Target, a YdcF family protein: MSLPAAEIVYRYLAPRSPLPGEPCDAIIGFGHFDLRIARHCGHLWQAGAAPRLIFTGGVGAGSADLGQPEATAFAATLRAEFPLIPTEALLIEPDSTNTGENVRFTLERARAAGWALDRVVLVATPFRQRRVMRTWQAQGPVGSIALASPPPSDFDQDIARFAEKQENLVAQLPGEIDRLISYANHGWITSETVPAEVLTAAHELRR

Starting antibody Fv, with VH and VL each numbered sequentially: VH: DVQLKQSGPGLVQPSQSLSITCTVSGFSLTKFSMHWVRQSPGKGLEWLGVILVNGKPYYNAAFISRLTISKDNSKSQVFFKMNSLQANDTGIYYCGRGMARWMLTYWGQGTSVTVSS VL: DIQMTQTTSSLSASLGDRVTISCRASQDIRHYANWYQQKPDGTVKLLIYYAKSLQSGVPSRFSGSGSGTDYSLTISNLEQEDIATYFCQQSSSSSATFGGGTKLEIK

Backbone model:
């Protein structure tokens, strides 16, 4: 049983920033099959975290059963559950197929709309949150401040949620640590020293 | 420093109106929505309504017929008015920063309201 | 509406104790549980949001836990200033609702 090791890795991958002291420019939801991203963005808007929302994500391997781009599915969820959010507050970027493209295509759409991205809240499925933060730091606007806000989660419930989609969350955790290291070496994301406890836990999961 | 300061009446006669002003400092009403919540004996805390950054109010359906929320951004003030008060409206009324369906991160000090016969 | 139930309406404890206050939702609230402290003078502040996240400026002796329908607030190493009433709240639905409160007293 390696659940303690898996939970150590999961918690490292899912950072959460303090609530902002003043509103950010935008809340940005990064595409995945996890519709909690859209709901959490709606909750953040209601809490006053930012006046604007951007959903980014096309059709990925794990999201093909959504029947539409991830960003479009997120928009449908938001409109159904958060009717007070004005239609013009939301931008949709439905063409990206990876996290780097999520960031770059979001910048293109925001620039075309005249939206500032100096301070942003980034929302991803919990185990991807750290890599999304580091991708934004490397490829986002110079000097932009990003706050991490993954959907509220419980590790055991996330295991079950992924299993419902025929995905094994625990099996994906070591690979996410590997990507943090290798993508930084390629300059695709910012580098960060991964704590020894997390590296040990990831190694144990591979056994 | 974020502060929410409430004016307050004490005693209100039945069928009369309640008016409370929430004056804010440390943030702009053009950036944050403002909520009203009351605490009553027997019912506990109840959300009453919100005024959004664009000035559009939304109310708890139980209060919509007698509640008006408005604001003046230049004065940093939010106004709460409730008509036709009855004894069961006795309680403590709070303004708070945030959305109606979301957490209130900062609260006013509360306005104690007694509706006596 | 989602009902939030705090079955313990009052609780007495000694300085230095570890105290746990429970809250149950009538349905799954997906970790959108928040905890508020109301001091005897009526002032209220947010302590915990999203079930487990500590609000800025709140002492680390406060912590939150739970999932699904069952949530709790724990105060370790109880101090005199912790005399207050504690409320849980769900913000999972459009009609955010509060628990009835738990009054904490020091023996």
């Amino acid at each position: 049983m390696s659940l303690p090791a898996a939970e150590i890795v999961y918690r490292y991958l899912a950072p959460r920033s303090p609530l902002p002291g003043e509103p950010c420019d935008a809340i940005i939801g990064f595409g995945h099959f996890d519709l909690r991203i859209a709901r959490h963005c709606g909750h953040l808007w209601q809490a006053g975290a930012a006046p604007r929302l951007i959903f980014t994500g096309g059709v990925g391997a794990g999201s093909a059963d959504l029947g539409q781009p991830e960003a479009t599915a997120f928009a449908a969820t938001l409109r159904a559950e958060f009717p007070l959010i004005p239609t013009e507050a939301l931008l949709i970027e439905p063409d990206s197929t990876n996290t780097g493209e999520n960031v770059r295509f979001t910048l293109e759409r925001a620039r075309a709309a005249g939206w500032a991205l100096d301070r942003v809240v980034l929302v991803a499925t919990p185990f991807r949150q750290r890599r999304v933060m580091r991708t934004w730091q490397a490829q986002g606007p110079v000097g932009s401040i990003a706050l991490a806000s993954p959907p509220p989660s419980d590790f055991d419930q996330d295991i079950a949620r992924f299993a419902e989609k025929q995905e094994n969350l625990v099996a994906q955790l070591p690979g996410e640590i590997d990507r943090l290291i290798s993508y930084a070496n390629h300059g695709w994301i910012t580098s960060e020293t991964v704590p020894a406890e997390v590296l040990t836990a990831a190694h144990e999961l591979r056994r | 420093d974020v502060q929410l300061k409430q004016s307050g009446p004490g005693l209100v006669q039945p069928s009369q109106s309640l008016s409370i002003t929430c004056t804010v400092s440390g943030f702009s009403l053009t950036k944050f929505s403002m909520h009203w919540v009351r605490q009553s004996p027997g019912k506990g805390l109840e959300w009453l309504g919100v005024i959004l950054v664009n000035g559009k109010p939304y109310y708890n359906a139980a209060f919509i017929s007698r509640l008006t929320i408005s604001k003046d951004n230049s004065k940093s003030q939010v106004f709460f008015k409730m008509n036709s008060l009855q004894a069961n409206d006795t309680g403590i009324y709070y303004c708070g920063r945030g959305m109606a369906r979301w957490m209130l991160t900062y609260w006013g000090q509360g306005t104690s309201v007694t509706v006596s016969s | 509406d989602i009902q939030m139930t705090q079955t313990t309406s009052s609780l007495s404890a000694s300085l230095g104790d570890r105290v746990t206050i429970s809250c149950r939702a009538s349905q799954d609230i997906r970790h959108y549980a928040n905890w508020y402290q109301q001091k005897p003078d009526g002032t209220v502040k947010l302590l915990i949001y999203y079930a487990k996240s500590l609000q800025s400026g709140v002492p680390s002796r406060f912590s939150g836990s739970g999932s699904g329908t069952d949530y709790s607030l724990t105060i370790s190493n109880l101090e005199q200033e912790d005399i207050a009433t504690y409320f849980c709240q769900q913000s999972s639905s459009s009609s955010a609702t509060f628990g009835g409160g738990t009054k904490l007293e020091i023996k």

All structures and binding outcomes here come from computer models of the interface, not from measurement.

## Variant 1

Q: VL S92 only grazes target H43. Were the binder to carry VL S92→D, how would it fare against the starting design?

A: Likely better, and it becomes the incumbent. The aspartate hydrogen-bonds to target H43, which apparently outweighs the loss of a salt bridge between VL K52 and target D154.

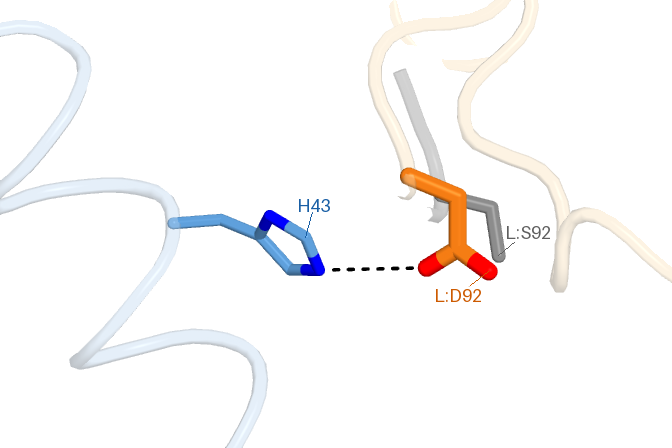
VL S92→D beside target H43, with the old side chain gray, the new one orange and the target blue. Throughout, dashed lines are the polar contacts of just the one model drawn; the description keeps to bonds found in a majority of the models.

## Variant 2

Q: VH R101 brushes target Q46 and A47, while VL R30 sits near the like-charged target R39. Could VH R101→K with VL R30→K cost some grip?

A: Yes, the predicted grip loosens, so the incumbent stays. VH K101 rests against target Q46, and VL K30 skims target P152. Both charges are preserved, and the contacts do not explain the decline.

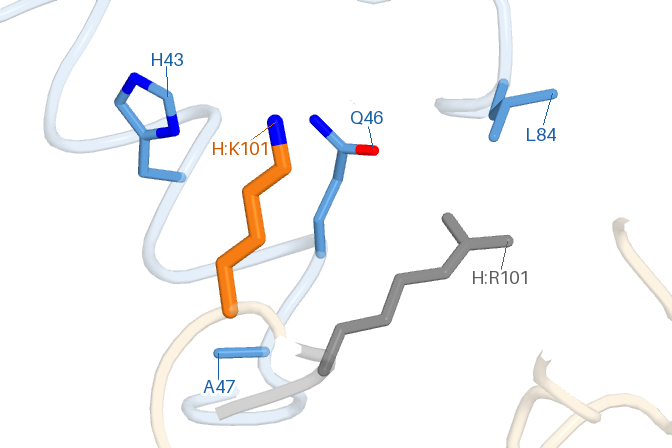
VH R101→K with target H43, Q46, A47 and L84.

## Variant 3

Q: VH R97 lightly touches target G21, as VH R101 does target Q46 and A47. Is it true that VH R97→N with VH R101→Y binds more poorly?

A: Yes, predicted binding is far poorer, and the pair is dropped. No reliable bound arrangement emerges. VH R97, at the base of CDR-H3, may support the loop's shape, but either mutation could be responsible.

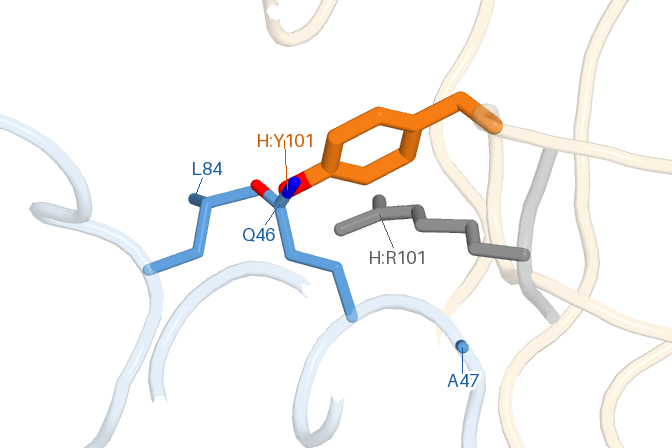
VH R101→Y overlaid on the earlier pose, with target Q46, A47 and L84.

## Variant 4

Q: VH R101 grazes target Q46 and A47, and VL S53 just reaches target R16. Should I expect VH R101→E with VL S53→E to change binding?

A: Expect a change for the better, making this the incumbent. VH E101 hydrogen-bonds to target H43 and lies against Q46, while VL E53 packs against target R16 and forms a salt bridge. Both acids plausibly suit their partners, though their contributions cannot be separated.

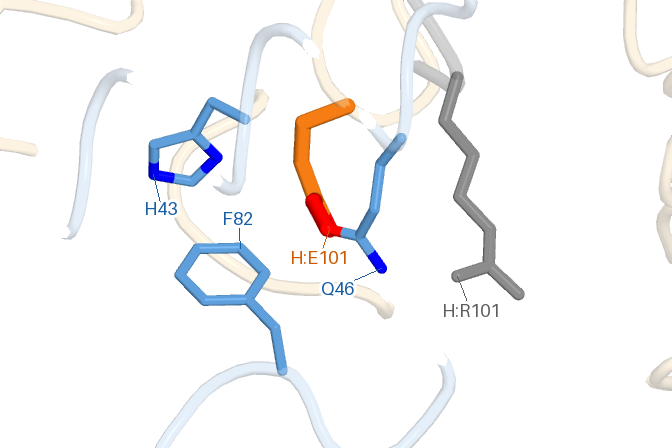
VH R101→E with target H43, Q46 and F82, the old binder overlaid on the new pose.

## Variant 5

Q: VH Y58 rests on target L84. VL Y32 hydrogen-bonds to target H40 and packs against H43 and P152. Is VH Y58→K with VL Y32→N going to bind worse?

A: Yes, far worse by prediction, so both tyrosines stay. The binder cannot be placed with confidence, perhaps because two aromatic packing surfaces vanish together.

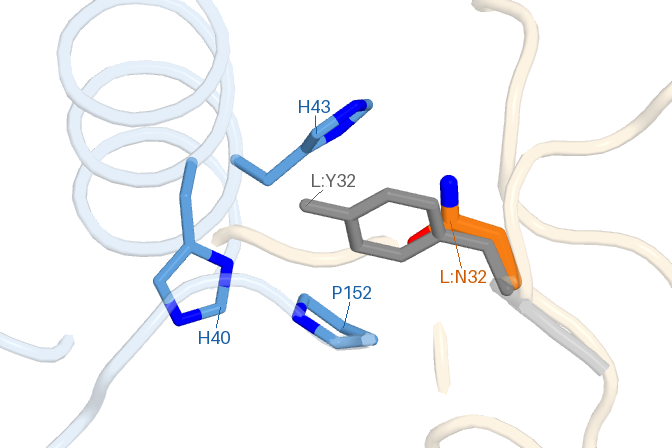
VL Y32→N overlaid on the earlier pose, with target H40, H43 and P152.

## Variant 6

Q: VL R30 neighbours target R39. VL H31 lies along target P152, S153 and D154 and hydrogen-bonds to Q157. Does VL R30→S with VL H31→F reduce affinity?

A: No, predicted affinity is about the same, and the incumbent stays. VL S30 brushes target P152, while VL F31 packs against all four of the histidine's partners. Added packing and reduced repulsion may offset the lost hydrogen bond.

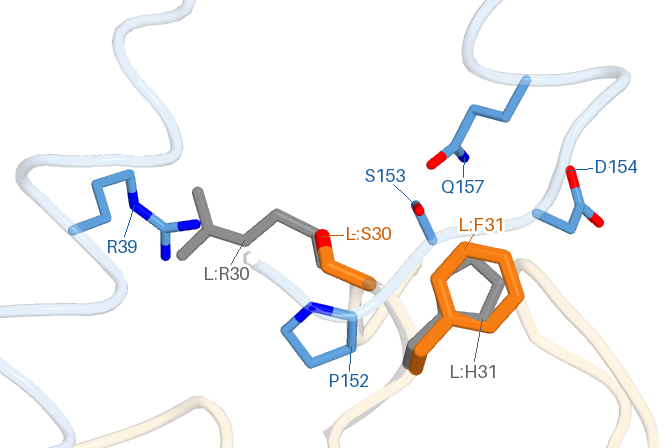
VL H31→F and VL R30→S with target R39, P152, S153, D154 and Q157.

## Variant 7

Q: VL Y32 engages target H40, H43 and P152, and VL Q55 skims target L19. How would a binder carrying VL Y32→I and VL Q55→M fare?

A: Likely far worse than the incumbent, which stands. No dependable complex is modelled. Isoleucine offers neither a ring nor a hydroxyl, suggesting that hydrophobicity alone is insufficient, though VL M55 may contribute.

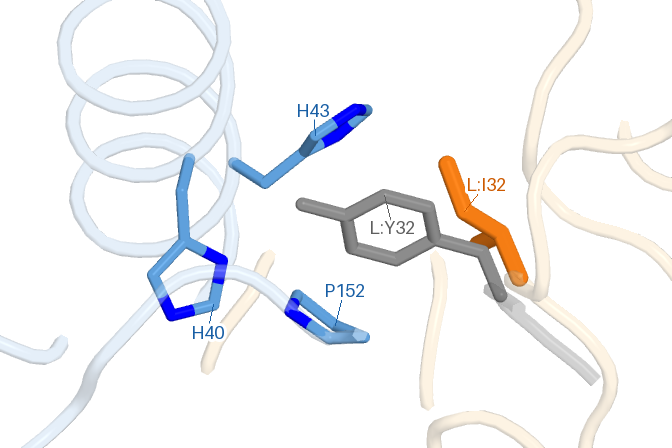
VL Y32→I overlaid on the earlier pose, with target H40, H43 and P152.

## Variant 8

Q: VL Y32 hydrogen-bonds to target H40, and VL S56 grazes target P18. Could VL Y32→E with VL S56→Y loosen the grip?

A: Yes, the modelled grip loosens greatly, and neither is kept. The binder's placement is again uncertain. Three replacements of VL Y32 share this result, which points to the tyrosine, although each comes with a second mutation.

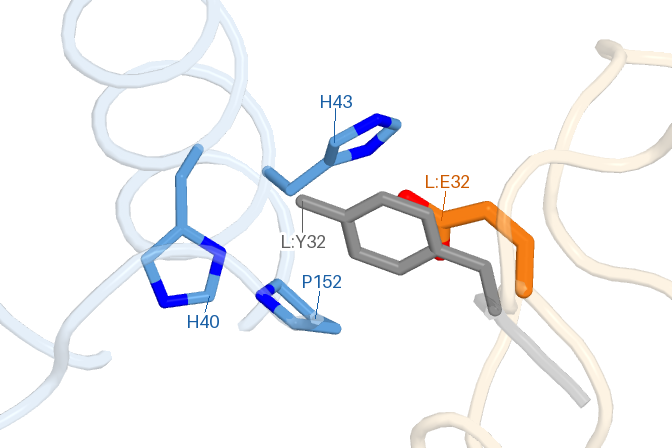
VL Y32→E overlaid on the earlier pose, with target H40, H43 and P152.

## Variant 9

Q: VL Q55 makes only glancing contact with target L19. Is it true that VL Q55→E weakens binding?

A: No, computed binding is comparable, and the incumbent stays. The glutamate finds no lasting partner, while VH W102 settles against target Q46. VL position 55 seems to contribute little direct contact.

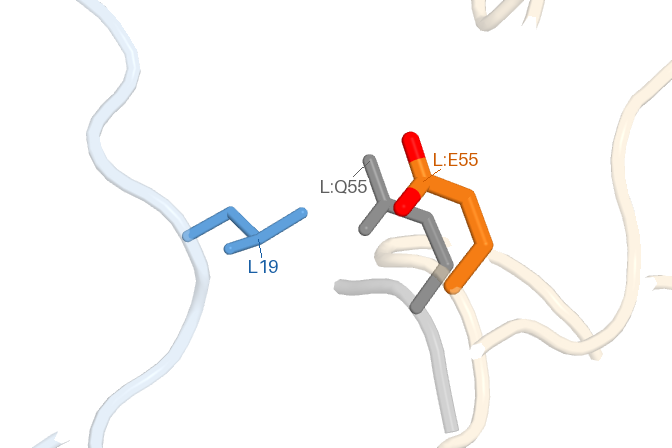
VL Q55→E with target L19.

## Variant 10

Q: VH K31 lies against target P23, and VL S91 brushes target H43. Should I expect VH K31→W with VL S91→L to leave binding intact?

A: No, expect it to worsen, so the pair is discarded. VH W31 still packs against target P23, and VL L91 only brushes target H43. The extra bulk gains no partners, but the contacts leave the loss unexplained.

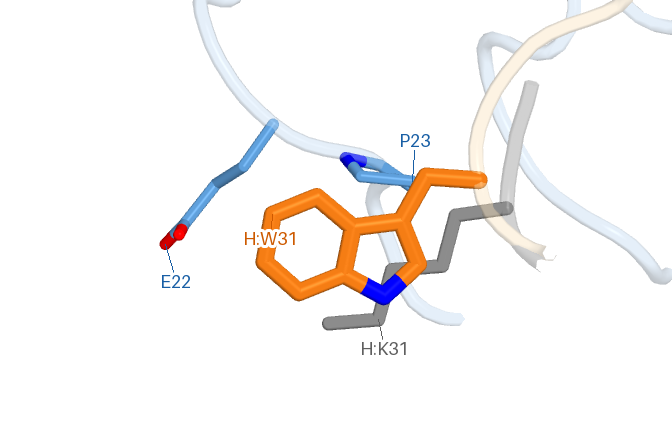
VH K31→W with target E22 and P23.

## Variant 11

Q: VH W102 has no stable target contact, and VL H31 meets target P152, S153, D154 and Q157. Is VH W102→V with VL H31→F going to bind worse?

A: No, it is predicted to bind far better and becomes the incumbent. VL F31 packs against the same four residues, and VH V102 grazes target L19 and A47. VH A100 gains packing with target P20 and A49, and VH E101 with target L19. Since variant 6 carries VL F31 without a gain, the likelier cause is the smaller valine letting CDR-H3 settle closer, though it is never tested alone.

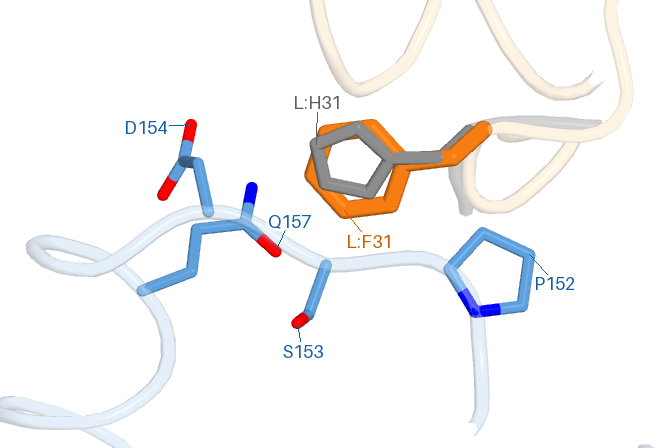
VL H31→F with target P152, S153, D154 and Q157.

## Variant 12

Q: Neither VH M103 nor VL A96 touches the target consistently in the incumbent. Does VH M103→P with VL A96→L reduce affinity?

A: No, it raises predicted affinity, and both carry forward. VH P103 just reaches target A47, VL L96 has no steady partner, and VH A100 loses its packing with target A49. These contacts do not explain the gain, though proline might stiffen the loop.

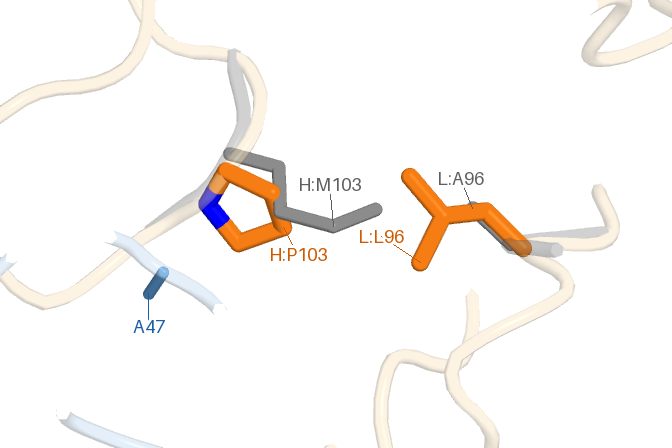
VH M103→P and VL A96→L with target A47.

## Variant 13

Q: Framework residue VL Y49 rests on target L19, and VL Y50 on target R16, H40 and P152. Were the binder to carry VL Y49→G and VL Y50→R, how would it fare?

A: Likely far worse, so the incumbent holds. No convincing bound structure emerges. Losing two rings probably removes important packing, and the new arginine may repel target R16.

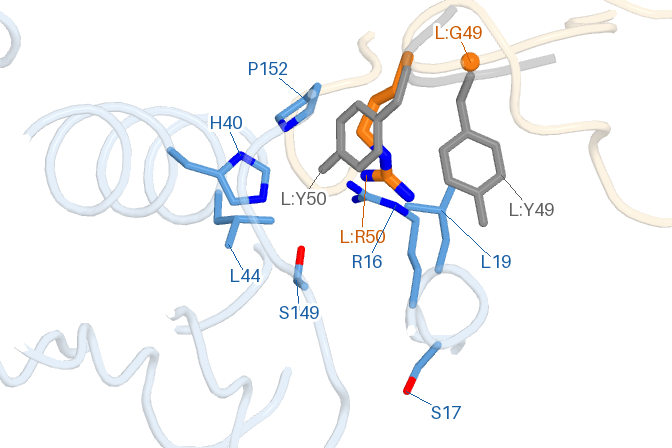
VL Y50→R and VL Y49→G overlaid on the earlier pose, with target residues including R16, L19, H40 and P152.

## Variant 14

Q: VH M99 packs against target L19 and P20. VH A100 rests on target P20 and shares a backbone hydrogen bond with A49. Could VH M99→H with VH A100→I cost some grip?

A: Yes, the predicted grip loosens, and both are dropped. VH H99 retains only target L19, which VH V102 stops packing against. VH I100 contacts target P20, E22, P23 and A49 but loses the backbone bond, so its bulk may displace the loop.

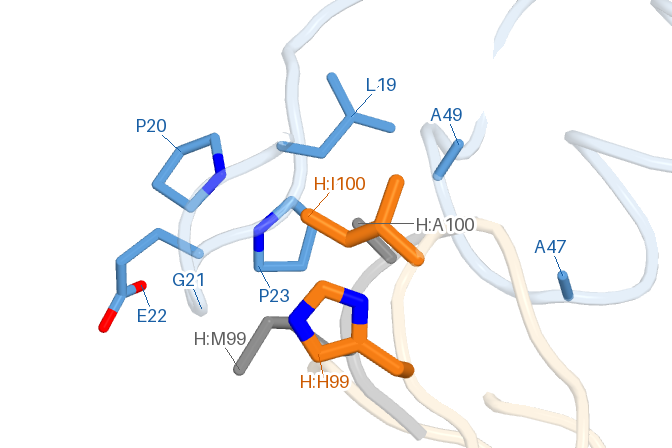
VH A100→I and VH M99→H with target residues including L19, P20, E22, P23 and A49.

## Variant 15

Q: VL F31 covers target P152, S153, D154 and Q157, and VL D92 hydrogen-bonds to target H43. Is it true that VL F31→M with VL D92→Y binds more poorly?

A: No, modelled binding is comparable, and the incumbent remains. VL M31 loses only target Q157, while VL Y92 trades the hydrogen bond for packing against target H43, which may compensate.

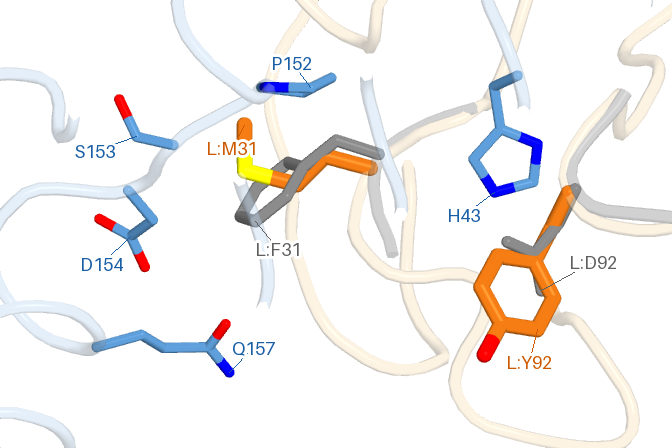
VL F31→M and VL D92→Y with target H43, P152, S153, D154 and Q157.

## Variant 16

Q: VH S33 lacks a steady target partner, and VL R30 still sits near target R39. Should I expect VH S33→N with VL R30→D to change binding?

A: Yes, expect an improvement, and both are kept. VH N33 hydrogen-bonds to the backbone of target Q46, and VL D30 forms a salt bridge with target R161. The added bond and the switch from repulsion to attraction may both help.

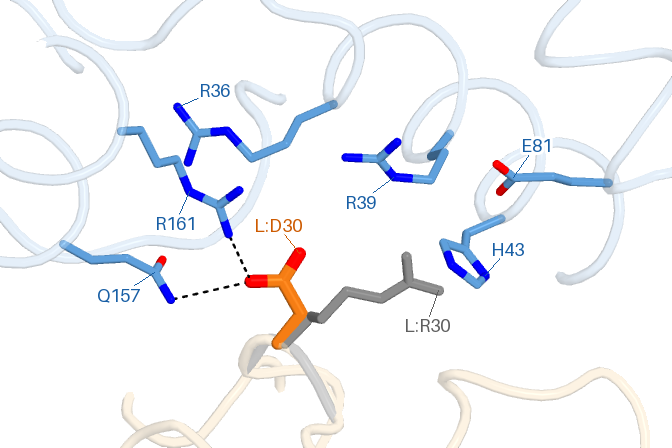
VL R30→D with target residues including R36, R39, Q157 and R161.

## What the target wants

Variant 16 is the overall best, predicted to bind far better than the start: VH: DVQLKQSGPGLVQPSQSLSITCTVSGFSLTKFNMHWVRQSPGKGLEWLGVILVNGKPYYNAAFISRLTISKDNSKSQVFFKMNSLQANDTGIYYCGRGMAEVPLTYWGQGTSVTVSS VL: DIQMTQTTSSLSASLGDRVTISCRASQDIDFYANWYQQKPDGTVKLLIYYAKELQSGVPSRFSGSGSGTDYSLTISNLEQEDIATYFCQQSDSSSLTFGGGTKLEIK

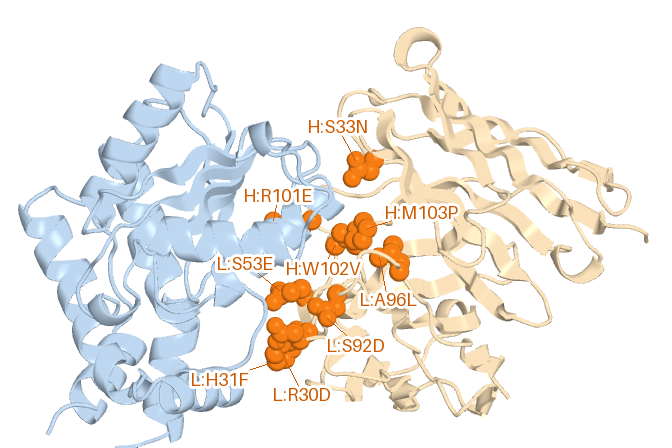
The final complex, with the target pale blue, the binder pale orange and side chains that differ from the start as orange spheres.

The predictions favor an aromatic core on VL: Y32 against target H40, H43 and P152, Y49 against target L19, and Y50 against target R16, H40 and P152. VL F31 covers the neighbouring target loop, where methionine also appears tolerated.

Around that core, they favor acids: VL D30 for target R161, VL E53 for target R16, and VL D92 for target H43, although tyrosine may also serve there. VH E101 ends up hydrogen-bonded to target S149 and packed against L19 and L44.

Elsewhere in CDR-H3, they favor VH M99 and compact VH A100, V102 and P103, fitting against target L19, P20 and A47 with a backbone bond to A49. Outside it, VH N33 bonds to target Q46, and VH K31 pairs with target E22.

The predictions argue against replacing the VL tyrosines, placing bulky residues at VH 31, 100 or 102, and facing target arginines with positive charge. Most of these preferences are inferred from paired mutations.